# Nanobody mutations against a sigma 54-interacting transcriptional regulator

Target, from Enterobacteriaceae: LNVLISGETGTGKELVAKAIHEASPRAVNPLVYLNCAALPESVAESELFGHVKGAVTGAISNRSGKFEMADNGTLFLDEIGELSLALQAKLLRVLQYGDIQRVGDDRSLRVDVRVLAAT

Starting nanobody, numbered sequentially along the chain: QVQLQESGGGLVQAGGSLRLSCKASGITSSPSFATWYRQAPGKERELVALISTILPPRTVDSVKGRFTISRDNVQNTVYLEMNNLKPEDTAVYYCNANFRSVRGDYWGQGTQVTVSS

Here is the predicted structure of the unmutated complex.
Amino acid sequence: LNVLISGETGTGKELVAKAIHEASPRAVNPLVYLNCAALPESVAESELFGHVKGAVTGAISNRSGKFEMADNGTLFLDEIGELSLALQAKLLRVLQYGDIQRVGDDRSLRVDVRVLAAT
Amino acid sequence: QVQLQESGGGLVQAGGSLRLSCKASGITSSPSFATWYRQAPGKERELVALISTILPPRTVDSVKGRFTISRDNVQNTVYLEMNNLKPEDTAVYYCNANFRSVRGDYWGQGTQVTVSS
């Protein structure tokens, strides 16, 4: 189940997201946070989905992304409108099918993540 | 079998307008999300616009303020309204749609848009 939180900037959306998580069956599992406005696109993609060694400039090792960190829990994506359109499309496929791919890897990983998004 | 069919392309003078349609058949549900892509000769296919049930409709910066994506769930059709067209908008335009009820990416055959100076 996925939830869009909308409202004016600075209206307590993070507190609402935290309350939703704590009231949910996933309350004992991780609540992972990402502010999409804080990062350039290439960094945001790697933060969300992870990467394999050599997939991006400076990638000297494999790295798990926020979706993997939030598996069985909740991922709160603040300022989701700041993601590039391509990342929004990729995100929507992940929300629909529950599969992610690390940057540079053709193999899919299954995740079970409740996503809360804010604009 | 899900099929997408684009229409509404053609030849138009710079500054003109076109509305592209992408009609889904073989399925009764509306897309969970849909995108428009375009491909100019010799270039890679590029994303142009996105519409979904959970995120606001949006276009890439290069067409911001000129293109609008919308949909009509009754007619099961996604639209791309293109205004103030420029020669660099010349391309084959493709729609892509995803449906909750069936897994997979579905693509249309494309519709040619040609903008003359």

All structures and outcomes here are computational predictions, not laboratory measurements.

## Round 1: arginine 58 to leucine

Mutating arginine 58 to leucine in CDR2 gave a far inferior score, so the starting design remained the parent sequence. Arg58 had hydrogen-bonded to the backbone of target Gly81 and Leu83 and rested against Leu85. Leucine cannot make those bonds, but the variant could not be placed reliably, leaving the cause uncertain.

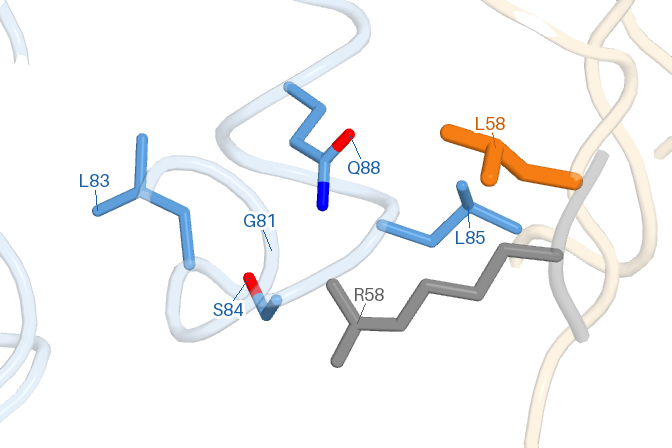
Arginine 58 to leucine near target Gly81, Leu83, Leu85 and Gln88, with the old side chain gray, the new one orange and target residues blue. The close-ups each come from a single predicted structure, whose polar contacts are dashed; only those that persist from model to model count as bonds in the text.

## Round 2: isoleucine 54 to methionine

Changing isoleucine 54 to methionine in CDR2 left the score about level, and the mutation was dropped. The flexible methionine touched target Leu95 instead of Leu92, apparently trading one hydrophobic contact for another. Framework Leu47 also lost contact with target Ala86.

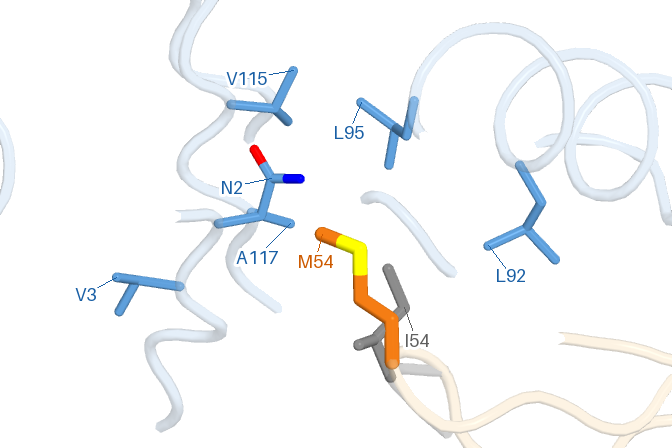
Isoleucine 54 to methionine, with target Leu92, Leu95 and nearby residues.

## Round 3: phenylalanine 33 to tyrosine, leucine 50 to lysine, leucine 55 to asparagine

Together, phenylalanine 33 to tyrosine, leucine 50 to lysine and leucine 55 to asparagine were far inferior by the score and were discarded. Phe33 in CDR1 had lain against target Leu92 and Arg93. In CDR2, Leu50 had covered target Leu85, Gln88, Ala89 and Leu92, while Leu55 met Ile80, Gln88 and Leu92. No dependable pose emerged. Polar groups probably suited this largely greasy helical surface poorly, though no single mutation could be blamed.

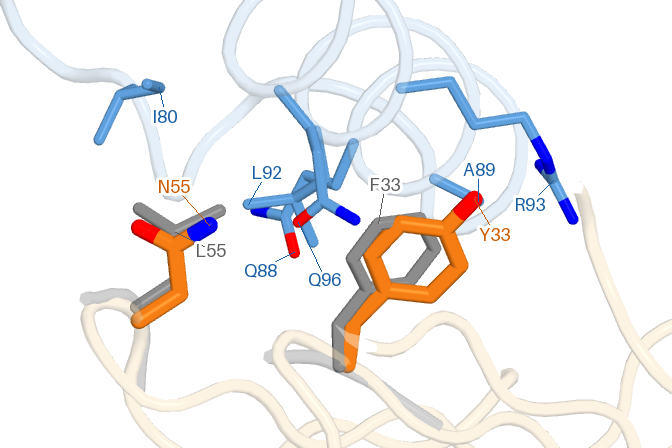
Leucine 55 to asparagine and phenylalanine 33 to tyrosine, overlaid on the earlier pose near target Ile80, Gln88, Leu92 and Arg93.

## Round 4: isoleucine 54 to phenylalanine

Isoleucine 54 to phenylalanine scored as superior and entered the parent sequence. Where isoleucine had met only target Leu92, the ring also reached helical Leu95, loop residue Asn2, and Val3, Leu4, Val115 and Ala117 on the strands. A broad, rigid side chain seemed to fill this mostly hydrophobic space better than isoleucine or methionine.

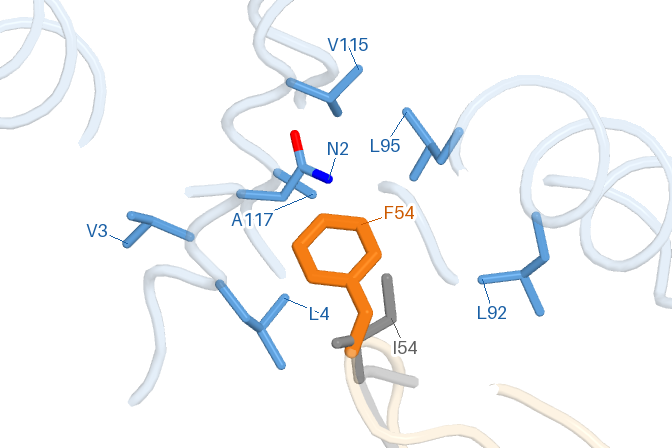
Isoleucine 54 to phenylalanine among target Asn2, Val3, Leu4, Leu92, Leu95, Val115 and Ala117.

## Round 5: serine 52 to glycine

With serine 52 mutated to glycine in CDR2, the design was far inferior, and serine stayed. Ser52 had sat against target Leu92, whereas the variant had no trustworthy placement. Removing the side chain may have disturbed a close fit or loosened the loop.

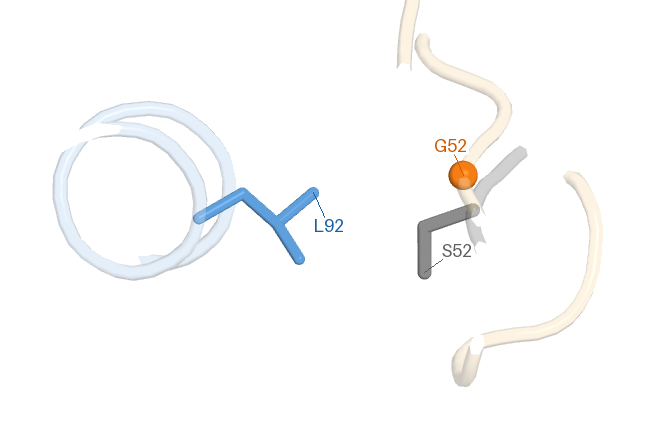
Serine 52 to glycine beside target Leu92.

## Round 6: arginine 58 to threonine

Arginine 58 to threonine made little difference to the score and was not kept. Threonine preserved the contact with target Leu85 but gave up the hydrogen bond to Gly81, suggesting that this bond was dispensable in the current parent.

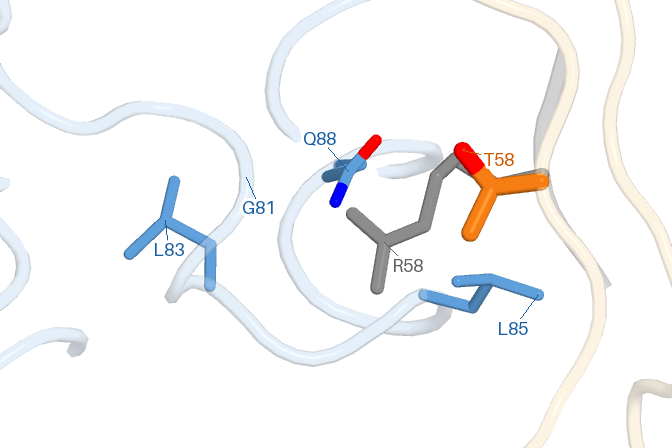
Arginine 58 to threonine near target Gly81, Leu83, Leu85 and Gln88.

## Round 7: arginine 100 to lysine

The score hardly moved for arginine 100 to lysine in CDR3, so the parent stood. Both positively charged side chains only grazed target Gln96.

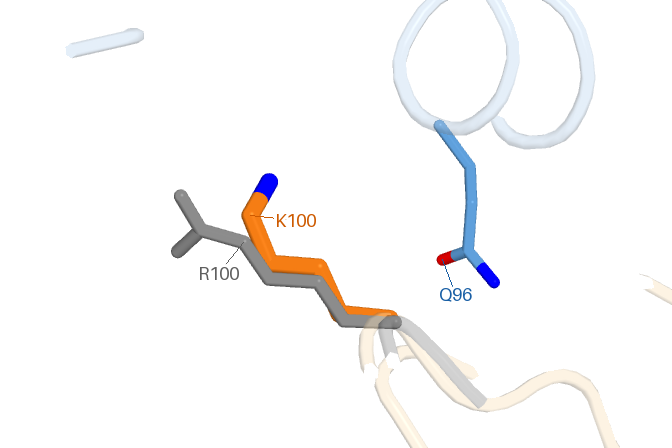
Arginine 100 to lysine beside target Gln96.

## Round 8: serine 52 to phenylalanine

Serine 52 to phenylalanine produced a far inferior design that was set aside. Serine's snug contact with target Leu92 gave way to an unreliable pose. The ring was plausibly too bulky for the site, despite its hydrophobic surroundings.

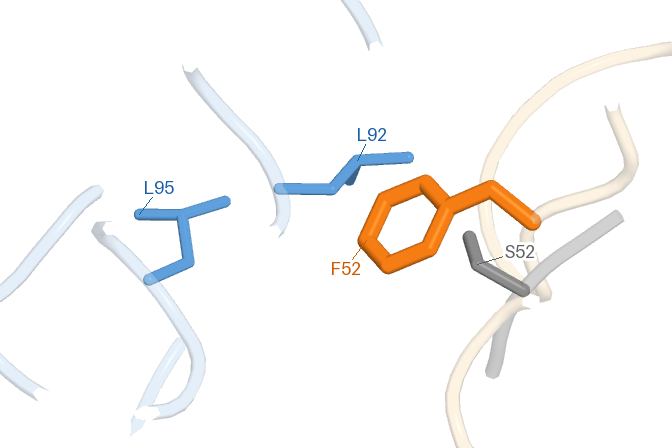
Serine 52 to phenylalanine near target Leu92 and Leu95.

## Round 9: arginine 58 to glycine

By the score, arginine 58 to glycine was superior, and it joined Phe54 in the parent sequence. Glycine lost the bond to target Gly81 and only brushed Leu85, so the contacts did not explain the gain. Less bulk or more backbone freedom may have helped CDR2 settle.

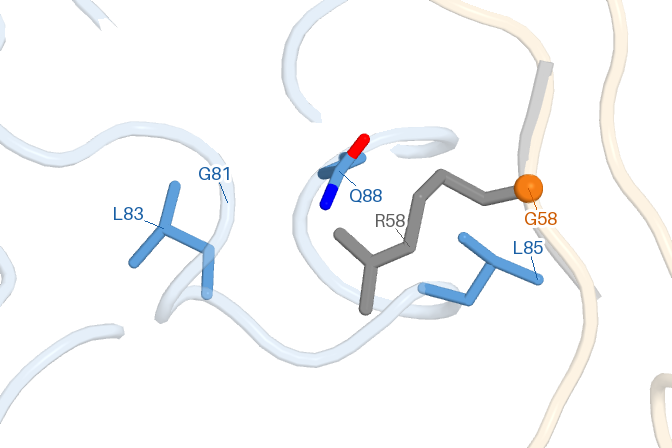
Arginine 58 to glycine near target Gly81, Leu83, Leu85 and Gln88.

## Round 10: serine 32 to phenylalanine

Serine 32 to phenylalanine in CDR1 came out roughly even and was not adopted. A hydrogen bond to target Gln96 was exchanged for packing against Leu92, Leu95 and Gln96, and binder Leu47 picked up target Ala86. The gains and the loss may have cancelled.

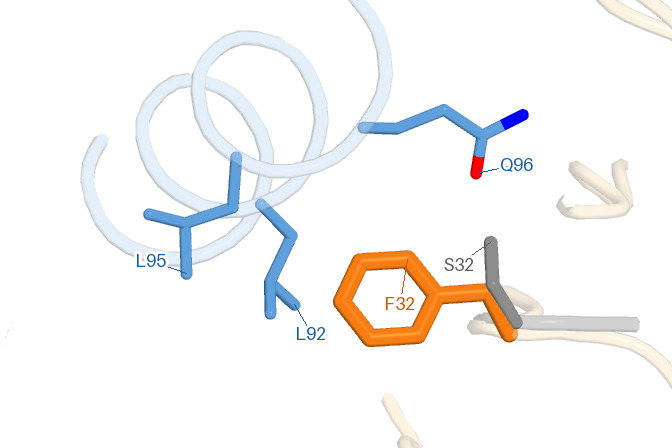
Serine 32 to phenylalanine with target Leu92, Leu95 and Gln96.

## Round 11: serine 52 to threonine

Mutating serine 52 to threonine proved far inferior, leaving the parent unchanged. Threonine made only glancing contact with target Leu92, and binder Phe54 lost its contacts with target Asn2, Val3 and Leu95. Alongside the glycine and phenylalanine results, this suggested that serine's exact size helped position the nearby ring.

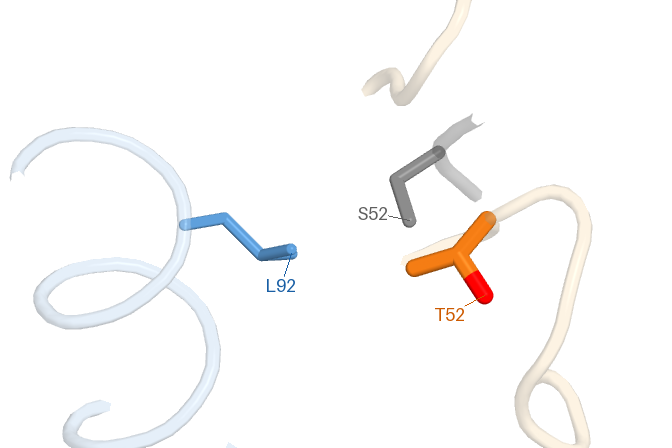
Serine 52 to threonine beside target Leu92.

## Round 12: phenylalanine 99 to tyrosine

Phenylalanine 99 to tyrosine in CDR3 scored much like the parent and went no further. Both residues bonded to target Gln96 through their own backbone, which probably made the added hydroxyl unimportant. Binder Leu47 also gained contact with target Ala86.

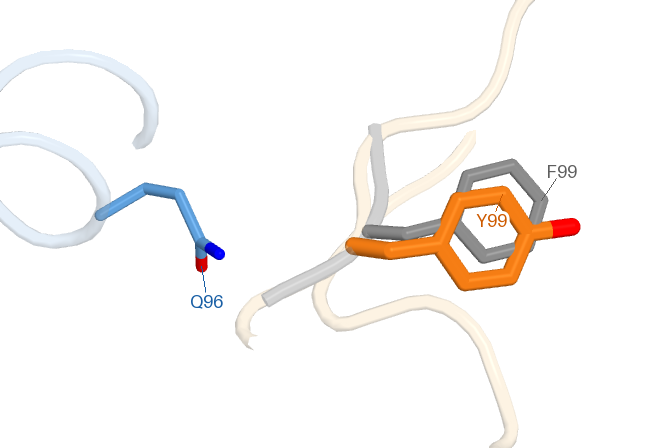
Phenylalanine 99 to tyrosine beside target Gln96.

## Round 13: threonine 59 to phenylalanine

No real change in score followed threonine 59 to phenylalanine in CDR2, and threonine was retained. Either side chain merely skimmed target Leu85. Binder Asn96 and Asn98 lost their hydrogen bonds to target Arg93 and Tyr97, respectively, at no evident cost.

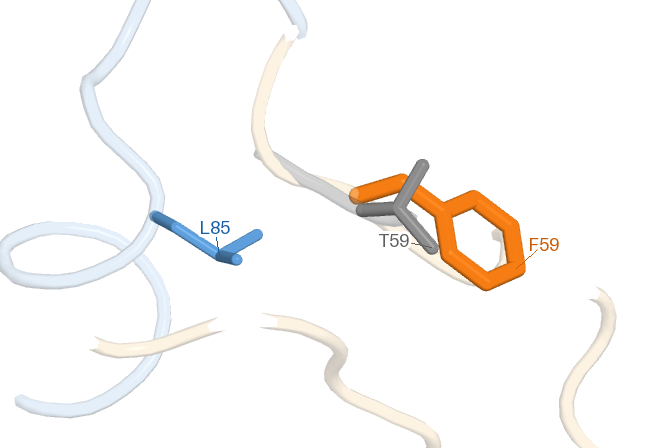
Threonine 59 to phenylalanine beside target Leu85.

## Round 14: phenylalanine 54 to isoleucine, glycine 58 to arginine, asparagine 98 to leucine

Combining phenylalanine 54 to isoleucine, glycine 58 to arginine and asparagine 98 to leucine was inferior by the score, and none was kept. Ile54 reached only target Leu92, while Arg58 touched Leu85 and bonded to Gln88 and the Gly81 and Leu83 backbone. In CDR3, Leu98 replaced a hydrogen bond to target Tyr97 with packing on Arg93, Gln96 and Tyr97. Undoing two earlier gains probably explained the decline, and leucine's own effect remained unknown.

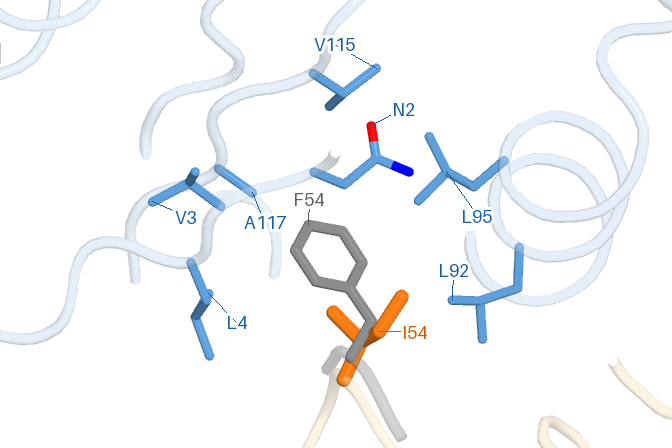
Phenylalanine 54 to isoleucine among target Val3, Leu4, Leu92, Leu95, Val115 and Ala117.

## Round 15: leucine 50 to valine, phenylalanine 54 to aspartate, phenylalanine 99 to tyrosine

Leucine 50 to valine, phenylalanine 54 to aspartate and phenylalanine 99 to tyrosine jointly scored as inferior, so the parent stood. The shorter Val50 kept only target Leu85, and charged Asp54 scarcely met Leu92. Tyr99 preserved its backbone bond to target Gln96. Binder Leu47 gained target Ala86, while binder Asn96 lost its bond to Arg93. Since Tyr99 alone had been neutral, reduced hydrophobic packing at binder positions 50 and 54 was the likelier cause.

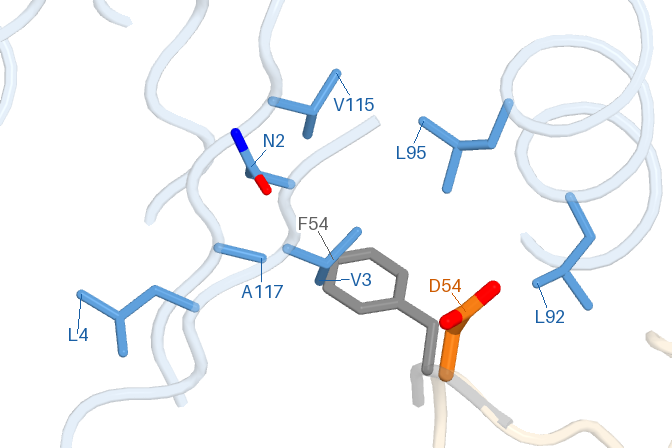
Phenylalanine 54 to aspartate among target Val3, Leu4, Leu92, Leu95, Val115 and Ala117.

## Round 16: serine 32 to phenylalanine, asparagine 96 to serine, asparagine 98 to valine

The variant carrying serine 32 to phenylalanine, asparagine 96 to serine and asparagine 98 to valine was superior and became the parent sequence. Phe32 again lay against target Leu92, Leu95 and Gln96. In CDR3, Ser96 gave up the bond to target Arg93 and had no stable partner, while Val98 traded the Tyr97 bond for packing on Gln96.

Binder Arg100 and Asp105 gained hydrogen bonds to target Gln96 and Tyr97, respectively, although binder Arg103 lost its salt bridge to target Asp99. Phe32 alone had been neutral, so the gain presumably required one or both CDR3 mutations, with or without the ring.

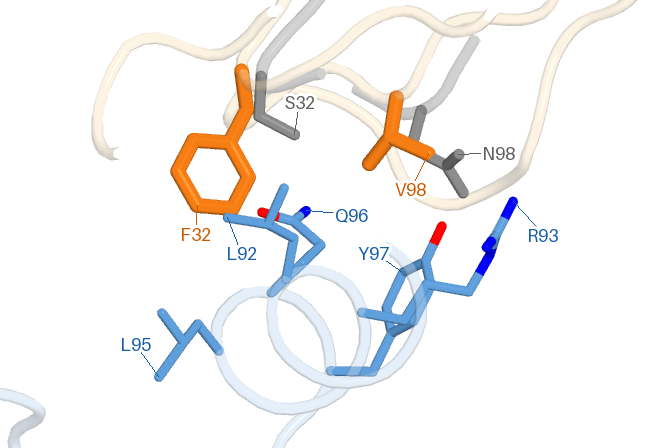
Serine 32 to phenylalanine and asparagine 98 to valine with target Leu92, Arg93, Leu95, Gln96 and Tyr97.

## What the predictions favor

The best design carried Phe32, Phe54, Gly58, Ser96 and Val98. It was far superior to the start by the score, with a confidently modelled interface.

Final nanobody: QVQLQESGGGLVQAGGSLRLSCKASGITSSPFFATWYRQAPGKERELVALISTFLPPGTVDSVKGRFTISRDNVQNTVYLEMNNLKPEDTAVYYCSAVFRSVRGDYWGQGTQVTVSS

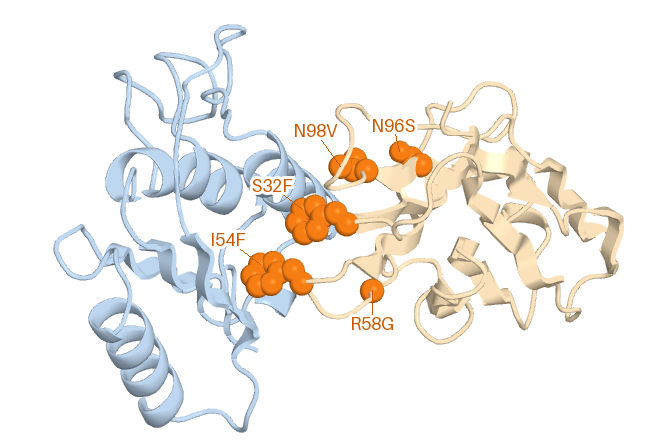
The final complex, with the target pale blue, the binder pale orange and side chains differing from the start as orange spheres.

The predictions favored hydrophobic cover around target Leu92, supplied by binder Phe32, Phe33, Leu50 and Leu55. They also favored an aromatic ring at binder position 54 reaching the target's strands, serine at 52 and glycine at 58. At the polar end of the site, the binder's CDR3 backbone bonded to target Gln96 and Tyr97, supported by binder Arg100 and by Asp105, which formed a salt bridge with target Arg93.

The changes to avoid were resizing binder Ser52, placing leucine at 58 (tested only in the starting design), and combinations that shortened the hydrophobic side chains at 33, 50, 54 and 55 or made them more polar.